# Tuning a nanobody against CinA, one side chain at a time

A phenylalanine near the end of the target's chain offers a broad aromatic ring amid polar and charged neighbours. The target is the putative competence-damage inducible protein CinA from Malacoplasma, possibly just one domain of it, and the binder is a nanobody (VHH).

Target sequence: MNYKEIIINELLKSKLTLGIAESVTGGMIASTFVDVPNASKVFKGGIVAYTDFAKKELLRVNGDTLDKYTAYSANVAREMAKGIRDKLKTDISISVTGHAGPFNNVDINEYRECKAYFCIIIVDKAYDFEITLKDEGKTNNRITIVSKIIEELFKLVYRPDKFNE

Starting nanobody: QVQLVESGGGLVQAGGSLRLSCAASGFTLSDFDDAWFRRAPGKEREFVAAIVWLLDITFYTDSVKGRFTISRDHAKNTVSLQMNSLRPEDTAVYYCATYDYDTKRAYWGQGTRVTVSA

This is the structural model for those sequences.
């Protein structure tokens, strides 16, 4: 049993549904959950909103928020999570956006700090998170982001009262 | 046959430290979630801390965060609770527990008594 299996089992037991809005992870969060038996009873679906246009059109992210804070922000992550919640009517809704690499842009000779922002909404309560990434490559950083999201979701849905049942 | 035996309880002054240990036999801790619960005089048994197999993710009840640390030693097949900055309200019988996802059952130790004096 691993954390993704425990999460699906806890949500199934509680009859809670899951929706996912992804940008930087490109569908990797959703892919992680569909590996799990009975995922379709919990996971309602997801949207990969990779561009600002897609965030606005598919998730109703506010254009003013994108203009002021950019897609690399907690503000946009929270609006993405609200967007998927509202679209799929899910009890738990996850979003992620950010920059996983490259750290150096050779075209403009600029070093960039890479961060990811994710939001987990449980019913009406939103939890915001930020990850500062190391220069370990974009693919590895995307894996790190997914692992952290799974960890934080697990912490939010883990119920020690099962020991008493 | 799963068996859990707690040790390390005792009397300690407020502000002091204790380390509880739980030895497991009949199973490998790495296959389960392990936890500490406690029962204070006149109260129901309550959750204290848990450690989940795979990534050793830990959970704590709010009143012990920053003071207690759960850990386990795979080689010794033990789970431990380091209790620092102890307060009189931490006085309780502390129980080790493990949860088996396959049987959907928890297994409990007999408990070890911790008394924190003012």

All structures here are modelled, so read every effect on binding as a prediction rather than a measurement. Each design is compared with the baseline, the best sequence so far. Mutations are always in the binder, whose three binding loops are CDR1, CDR2 and CDR3. Numbering runs sequentially along each chain and follows no antibody scheme.

## Design 1: p.Val52Arg

Variant p.Val52Arg, modelled against the target, shows a loss in predicted affinity. Neither the starting nanobody nor this CDR2 variant settles into a reliable binding position, so contacts cannot explain the result. A long, charged arginine may be harder to accommodate than a compact, hydrophobic valine. The starting sequence remains the baseline.

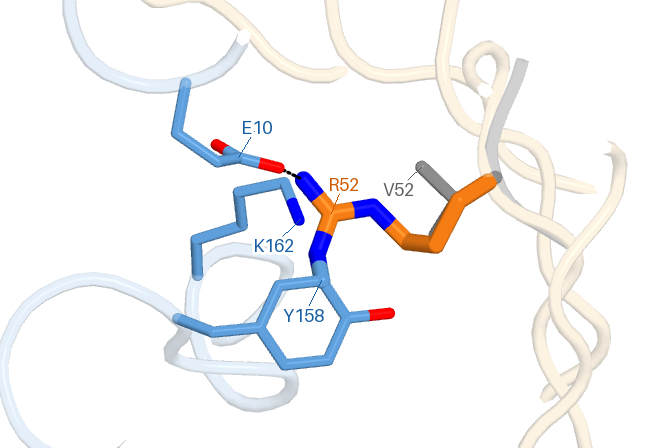
Close-up of p.Val52Arg, with the old binder laid onto the new pose, the old side chain gray, the new one orange, and target Glu10, Tyr158 and Lys162 blue. Each close-up shows one of several predicted models, with close polar atoms joined by dashes; the text counts only contacts that most of the models share.

## Design 2: p.Leu55Ser

When introduced into this binder, p.Leu55Ser is predicted to improve binding. With leucine at this CDR2 position, the nanobody's placement is uncertain. With serine, it takes up a defined position, and the new residue forms a hydrogen bond to target Tyr3.

The benefit could come from that bond, from removing a bulky hydrophobic group, or from both. Ser55 is carried forward in the new baseline.

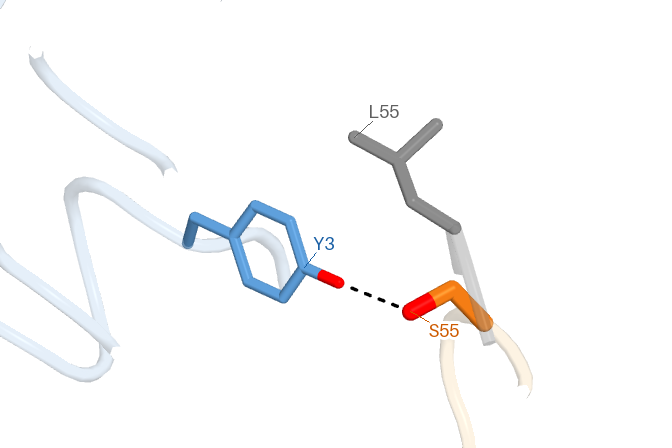
Mutation p.Leu55Ser, shown with target Tyr3.

## Design 3: p.Thr98Gln

The binder with p.Thr98Gln is a weaker predicted hit than the baseline. Threonine at this CDR3 position only grazes target Phe163, and glutamine does the same, so the contacts leave the loss unexplained. Threonine branches close to the backbone and favours extended conformations, which may help shape the base of the loop. Thr98 stays.

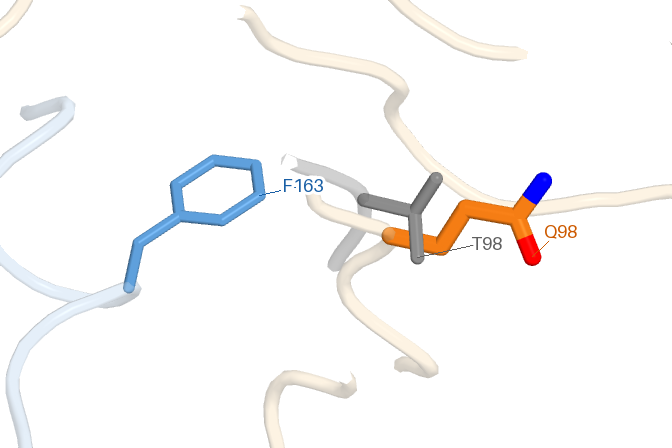
Mutation p.Thr98Gln, shown with target Phe163.

## Design 4: p.Ala35Val

For p.Ala35Val, the computed result is a large loss in affinity. In the baseline, Ala35 of CDR1 rests against target Phe163, whereas the valine variant has no dependable placement on the target.

Enlarging a hydrophobic side chain can help when there is a gap to fill. Here the likely reading is that alanine leaves just enough space for the target's ring, and two more methyl groups intrude on it. Ala35 is kept.

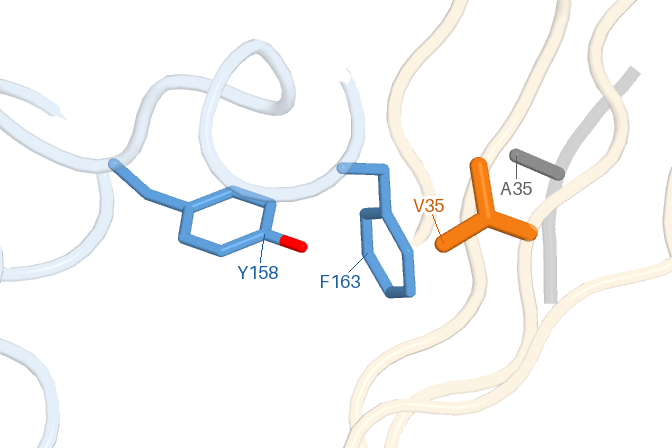
Mutation p.Ala35Val, shown with target Tyr158 and Phe163.

## Design 5: p.Asp33Gly

Introducing p.Asp33Gly is expected to impair binding severely. Asp33 in CDR1 hydrogen-bonds to target Tyr158, lies against that same residue, and forms a salt bridge with target Lys162. With glycine, the model no longer places the nanobody reliably.

Glycine removes the carboxylate that serves both partners and also loosens the backbone, and either effect could contribute. The baseline is unchanged.

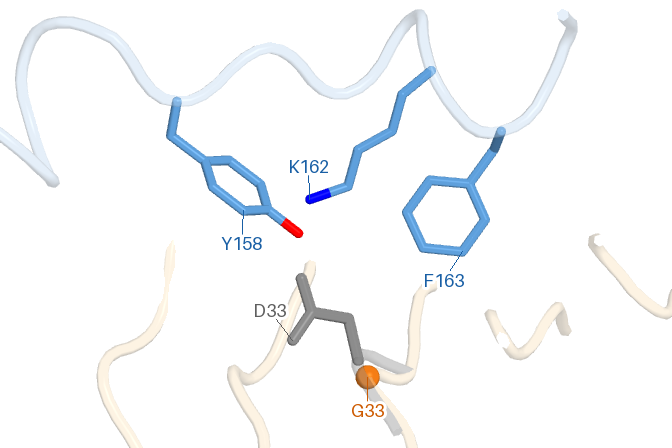
Variant p.Asp33Gly laid onto the earlier design's pose, with target Tyr158, Lys162 and Phe163.

## Design 6: p.Ala106Ser

With p.Ala106Ser, the binder is predicted to be about as strong a hit as the baseline. Ala106 in CDR3 sits against target Phe163. Serine preserves that contact and adds a hydrogen bond to the backbone of the same residue.

An extra hydrogen bond need not bring a net gain, because a hydroxyl must give up interactions with water to form it. That trade may be roughly even here. The mutation is not carried forward.

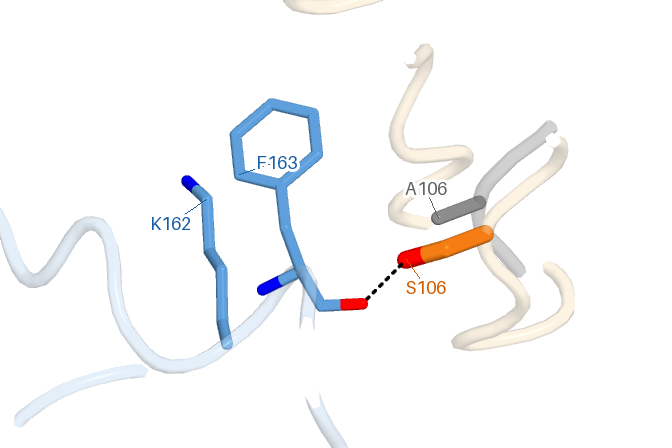
Mutation p.Ala106Ser, shown with target Lys162 and Phe163.

## Design 7: p.Asp33Phe

Variant p.Asp33Phe shows a large drop in predicted affinity. The baseline's hydrogen bond to target Tyr158 and salt bridge to target Lys162 give way to an uncertain complex.

A phenyl ring could in principle stack against a tyrosine, but it cannot stand in for a negative charge. Since both glycine and phenylalanine fare badly, aspartate's polar chemistry seems to matter more than simply filling the space. Asp33 stays.

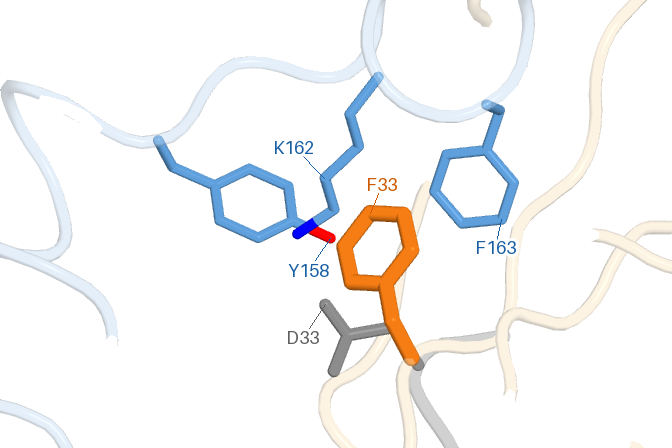
Variant p.Asp33Phe laid onto the earlier design's pose, with target Tyr158, Lys162 and Phe163.

## Design 8: p.Ser55Thr

Placed in this binder, p.Ser55Thr impairs predicted binding. Ser55 hydrogen-bonds to target Tyr3, and although threonine also carries a hydroxyl, the variant finds no well-defined position.

A hydroxyl alone is apparently not enough. Taken with the starting leucine, this suggests that the CDR2 loop prefers a small, unbranched residue here. Serine is retained.

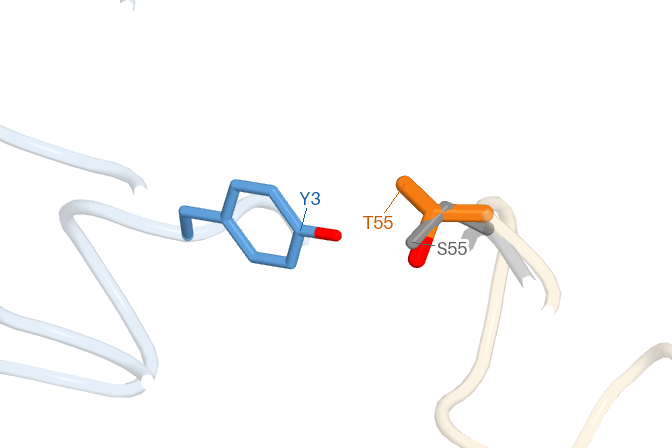
Variant p.Ser55Thr laid onto the earlier design's pose, with target Tyr3.

## Design 9: p.Ala35Met

The binder carrying p.Ala35Met is modelled as a far weaker hit than the baseline. Alanine contacts target Phe163, while methionine leaves the arrangement of the two proteins unresolved.

Methionine is flexible and unbranched, yet it suffers a large loss just as valine does. Added volume is what the two share, which supports the idea of a tight space beside the target's ring. Ala35 stays.

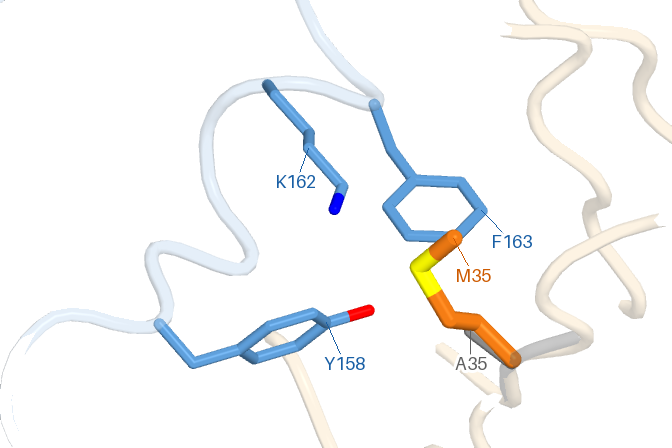
Variant p.Ala35Met laid onto the earlier design's pose, with target Tyr158, Lys162 and Phe163.

## Design 10: p.Ala106Gly

Assessed against the target, p.Ala106Gly gives a large loss in computed affinity. Alanine's methyl group, available to meet target Phe163, is gone, and the variant cannot be docked with confidence.

Alanine and serine both offer a small side chain here and perform alike. Glycine may leave a gap beside the ring, make CDR3 too flexible, or both. The baseline keeps Ala106.

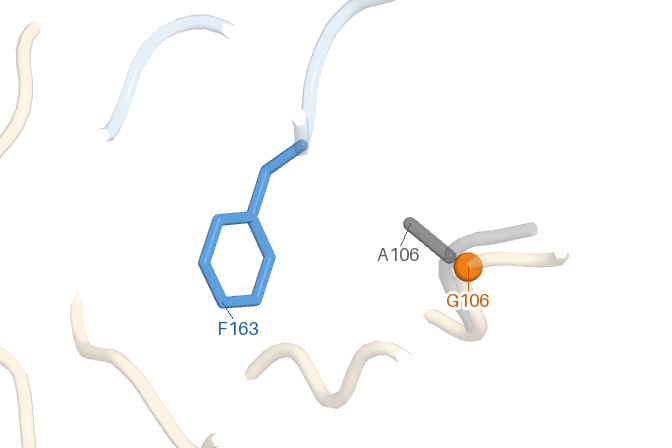
Variant p.Ala106Gly laid onto the earlier design's pose, with target Phe163.

## Design 11: p.Asp56Gly

When introduced into CDR2, p.Asp56Gly is predicted to weaken binding greatly. Asp56 has no consistent contact with the target, yet the glycine variant loses its defined placement.

Direct contacts do not account for this. Aspartate often stabilizes turns, so it may hold its neighbours in a useful shape, and it stays in the baseline.

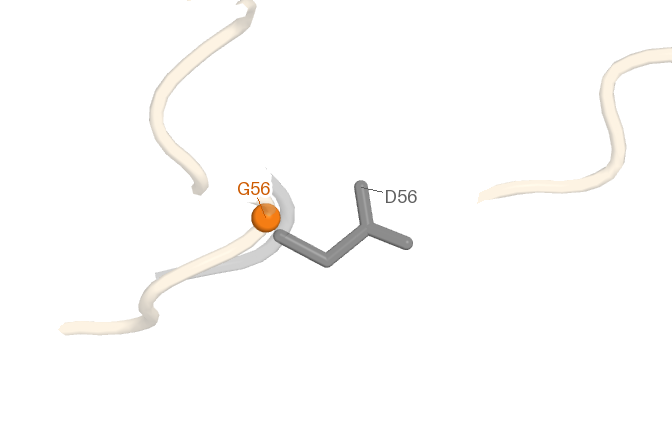
Variant p.Asp56Gly laid onto the earlier design's pose, with no target residue close enough to draw.

## Design 12: p.Lys104Glu

With p.Lys104Glu, the nanobody is a much weaker predicted hit than the baseline. Lys104 in CDR3 has no persistent partner on the target, and with glutamate the modelled complex becomes unreliable.

Again, no lost contact explains the outcome. Reversing the charge could disturb the loop itself or its longer-range electrostatic interaction with the target. Lys104 is kept.

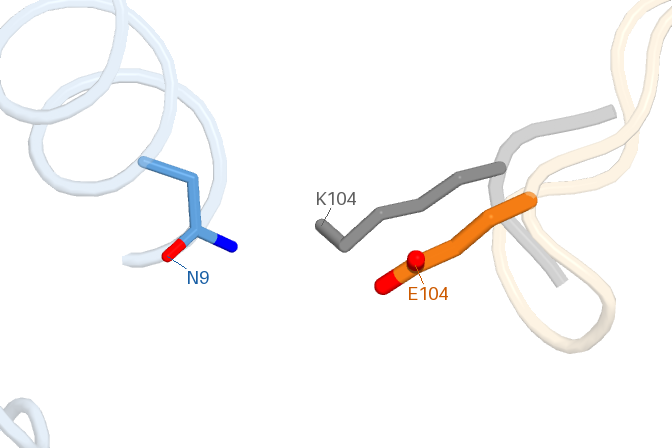
Variant p.Lys104Glu laid onto the earlier design's pose, with target Asn9.

## Design 13: p.Tyr99Leu

Variant p.Tyr99Leu brings a steep fall in predicted affinity. Tyr99 in CDR3 lies against target Lys162 and Phe163, whereas the leucine variant has no convincing binding position.

Leucine is hydrophobic, but it lacks tyrosine's reach, flat ring and hydroxyl. An aromatic face plausibly suits both the lysine's carbon chain and the neighbouring phenyl ring. Tyr99 remains.

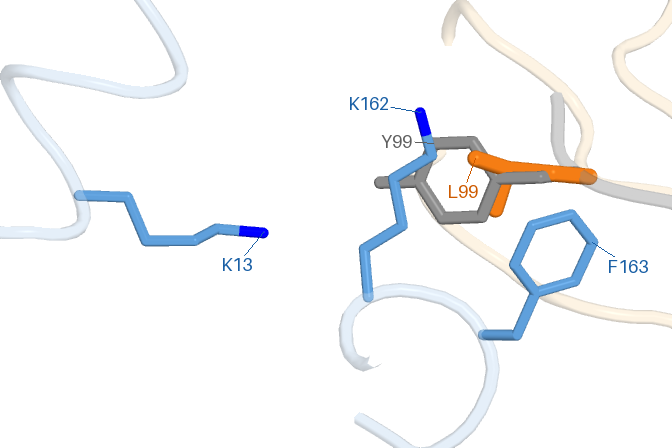
Variant p.Tyr99Leu laid onto the earlier design's pose, with target Lys13, Lys162 and Phe163.

## Design 14: p.Leu54Asn

Introducing p.Leu54Asn improves modelled binding. Leu54 in CDR2 leans on target Met1, while asparagine engages that residue through a hydrogen bond between the two backbones. Because this bond does not use the side chain, asparagine may help by favouring a different loop shape.

Contacts shift elsewhere too. Binder Ala50 now meets target Tyr158, binder Val52 meets target Ile6, and binder Asp33 trades its packing against target Tyr158 for packing against Phe163. Binder Ile57 leaves target Glu151, and binder Ser55 loses its hydrogen bond to target Tyr3, so that bond appears dispensable in this setting. The gain cannot be assigned to any one contact. Asn54 joins Ser55 in the baseline.

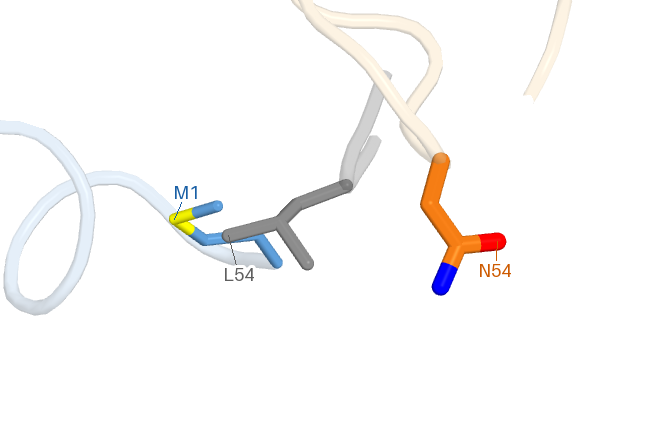
Mutation p.Leu54Asn, with the old binder laid onto the new pose and target Met1 drawn.

## Design 15: p.Tyr99Thr

The binder with p.Tyr99Thr is predicted to be a far weaker hit than the baseline. Tyr99 now hydrogen-bonds to target Lys13 as well as touching Lys162 and Phe163. With threonine, the nanobody's position is in doubt.

Threonine keeps a hydroxyl but holds it much closer to the backbone. Together with the leucine result, this suggests that the position needs a long aromatic side chain. Tyr99 stays.

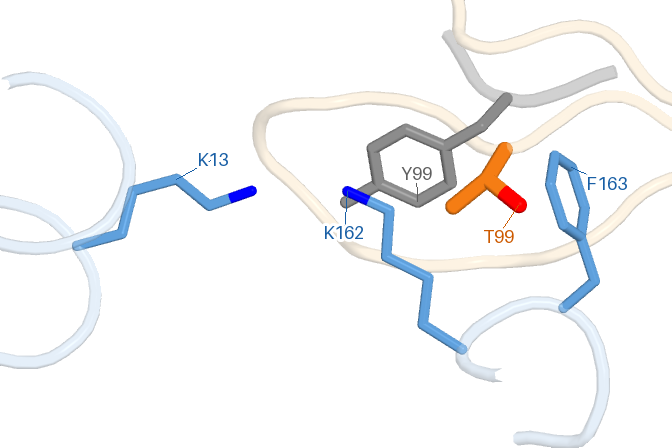
Mutation p.Tyr99Thr, shown with target Lys13, Lys162 and Phe163.

## Design 16: p.Trp53Lys

Modelled against the target, p.Trp53Lys gives a gain in predicted affinity. Trp53 in CDR2 rests on target Met1. Lysine maintains that contact and adds a backbone-to-backbone hydrogen bond with the same residue.

Lysine's carbon chain may supply enough nonpolar surface, while removing the bulky indole may let the backbones approach each other. Lys53 is carried forward with Asn54 and Ser55.

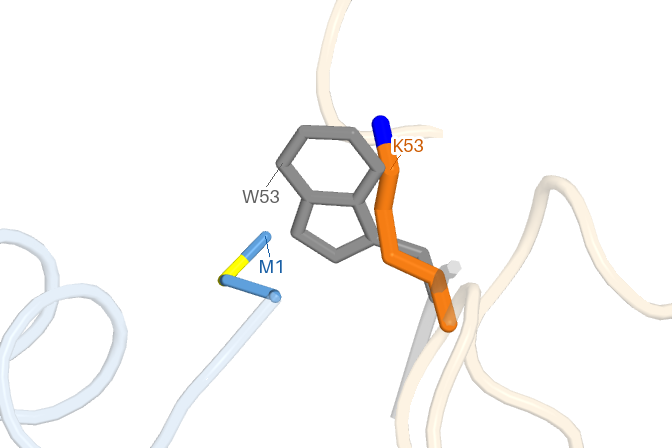
Mutation p.Trp53Lys, shown with target Met1.

## Design 17: p.Ser55Met

In this binder, p.Ser55Met is expected to impair binding. Ser55 by now only brushes target Met1. Methionine instead settles against target Tyr3, and binder Arg45 gains a hydrogen bond to target Asn164.

These added contacts do not explain a loss. Leucine, threonine and methionine are all larger than serine and all fare worse, so the cost may lie in fitting extra bulk into the loop. Ser55 is retained.

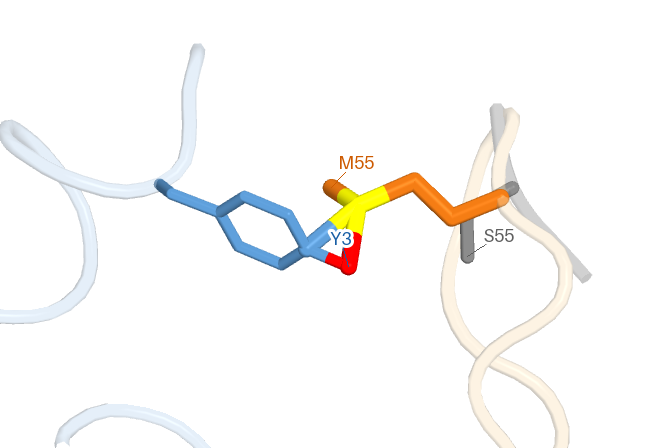
Mutation p.Ser55Met, with the old binder laid onto the new pose and target Tyr3 drawn.

## Design 18: p.Asp33Leu

With p.Asp33Leu, the binder is a far weaker computed hit than the baseline. Aspartate provides the hydrogen bond to target Tyr158 and the salt bridge to target Lys162, while leucine yields no trustworthy complex.

Leucine roughly resembles aspartate in shape but is nonpolar. Alongside glycine and phenylalanine, it points to the carboxylate as the feature that matters. Asp33 stays.

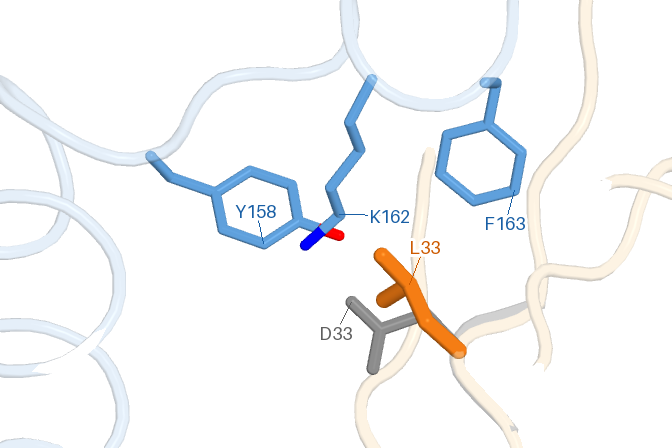
Variant p.Asp33Leu laid onto the earlier design's pose, with target Tyr158, Lys162 and Phe163.

## The resulting nanobody

The best design overall is design 16, which carries p.Trp53Lys + p.Leu54Asn + p.Leu55Ser. Its predicted binding is far better than that of the starting nanobody, although confidence in the modelled interface is only moderate.

Final nanobody: QVQLVESGGGLVQAGGSLRLSCAASGFTLSDFDDAWFRRAPGKEREFVAAIVKNSDITFYTDSVKGRFTISRDHAKNTVSLQMNSLRPEDTAVYYCATYDYDTKRAYWGQGTRVTVSA

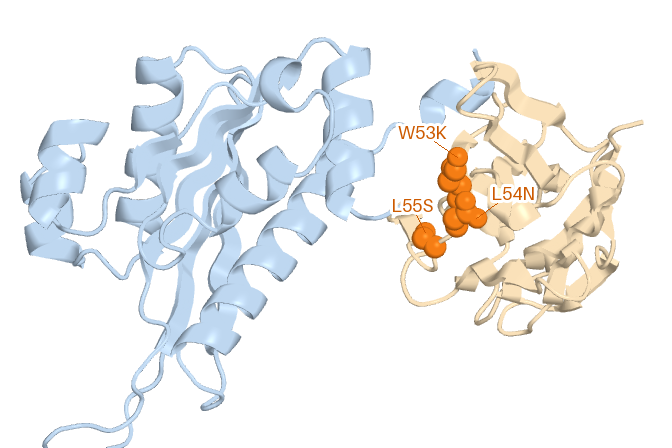
The whole final complex, with the target pale blue, the binder pale orange, and side chains that differ from the start as orange spheres.

## What this target wants from a binder

The predictions favour a snug pocket around target Phe163, lined by the binder's small Ala35, Ala97 and Ala106 and its aromatic Phe37, Tyr99 and Trp108. Position 35 does best as alanine, and position 106 accepts alanine or serine. Tyrosine is preferred at 99, where it also reaches target Lys13 and Lys162. Nearby, the models favour aspartate at binder position 33 to link target Tyr158 and Lys162.

At the target's N-terminus, they favour binder Lys53 and Asn54, whose backbones bond to Met1, followed by a small serine at 55. Binder Tyr101 also touches target Met1 and hydrogen-bonds to target Lys162. Hydrophobic binder residues Phe47, Ala50, Val52, Ile57 and Phe59 cover a target surface that includes Tyr3, Ile6, Phe154, Tyr158 and Pro160, though of these positions only 52 is tested by mutation.

The predictions argue against extra bulk at binder positions 35 and 55, losing the carboxylate at 33 or the tyrosine at 99, glycine at 106, and arginine at 52. They also favour keeping Asp56, Thr98 and Lys104, since a residue with little or no contact with the target can still be costly to change.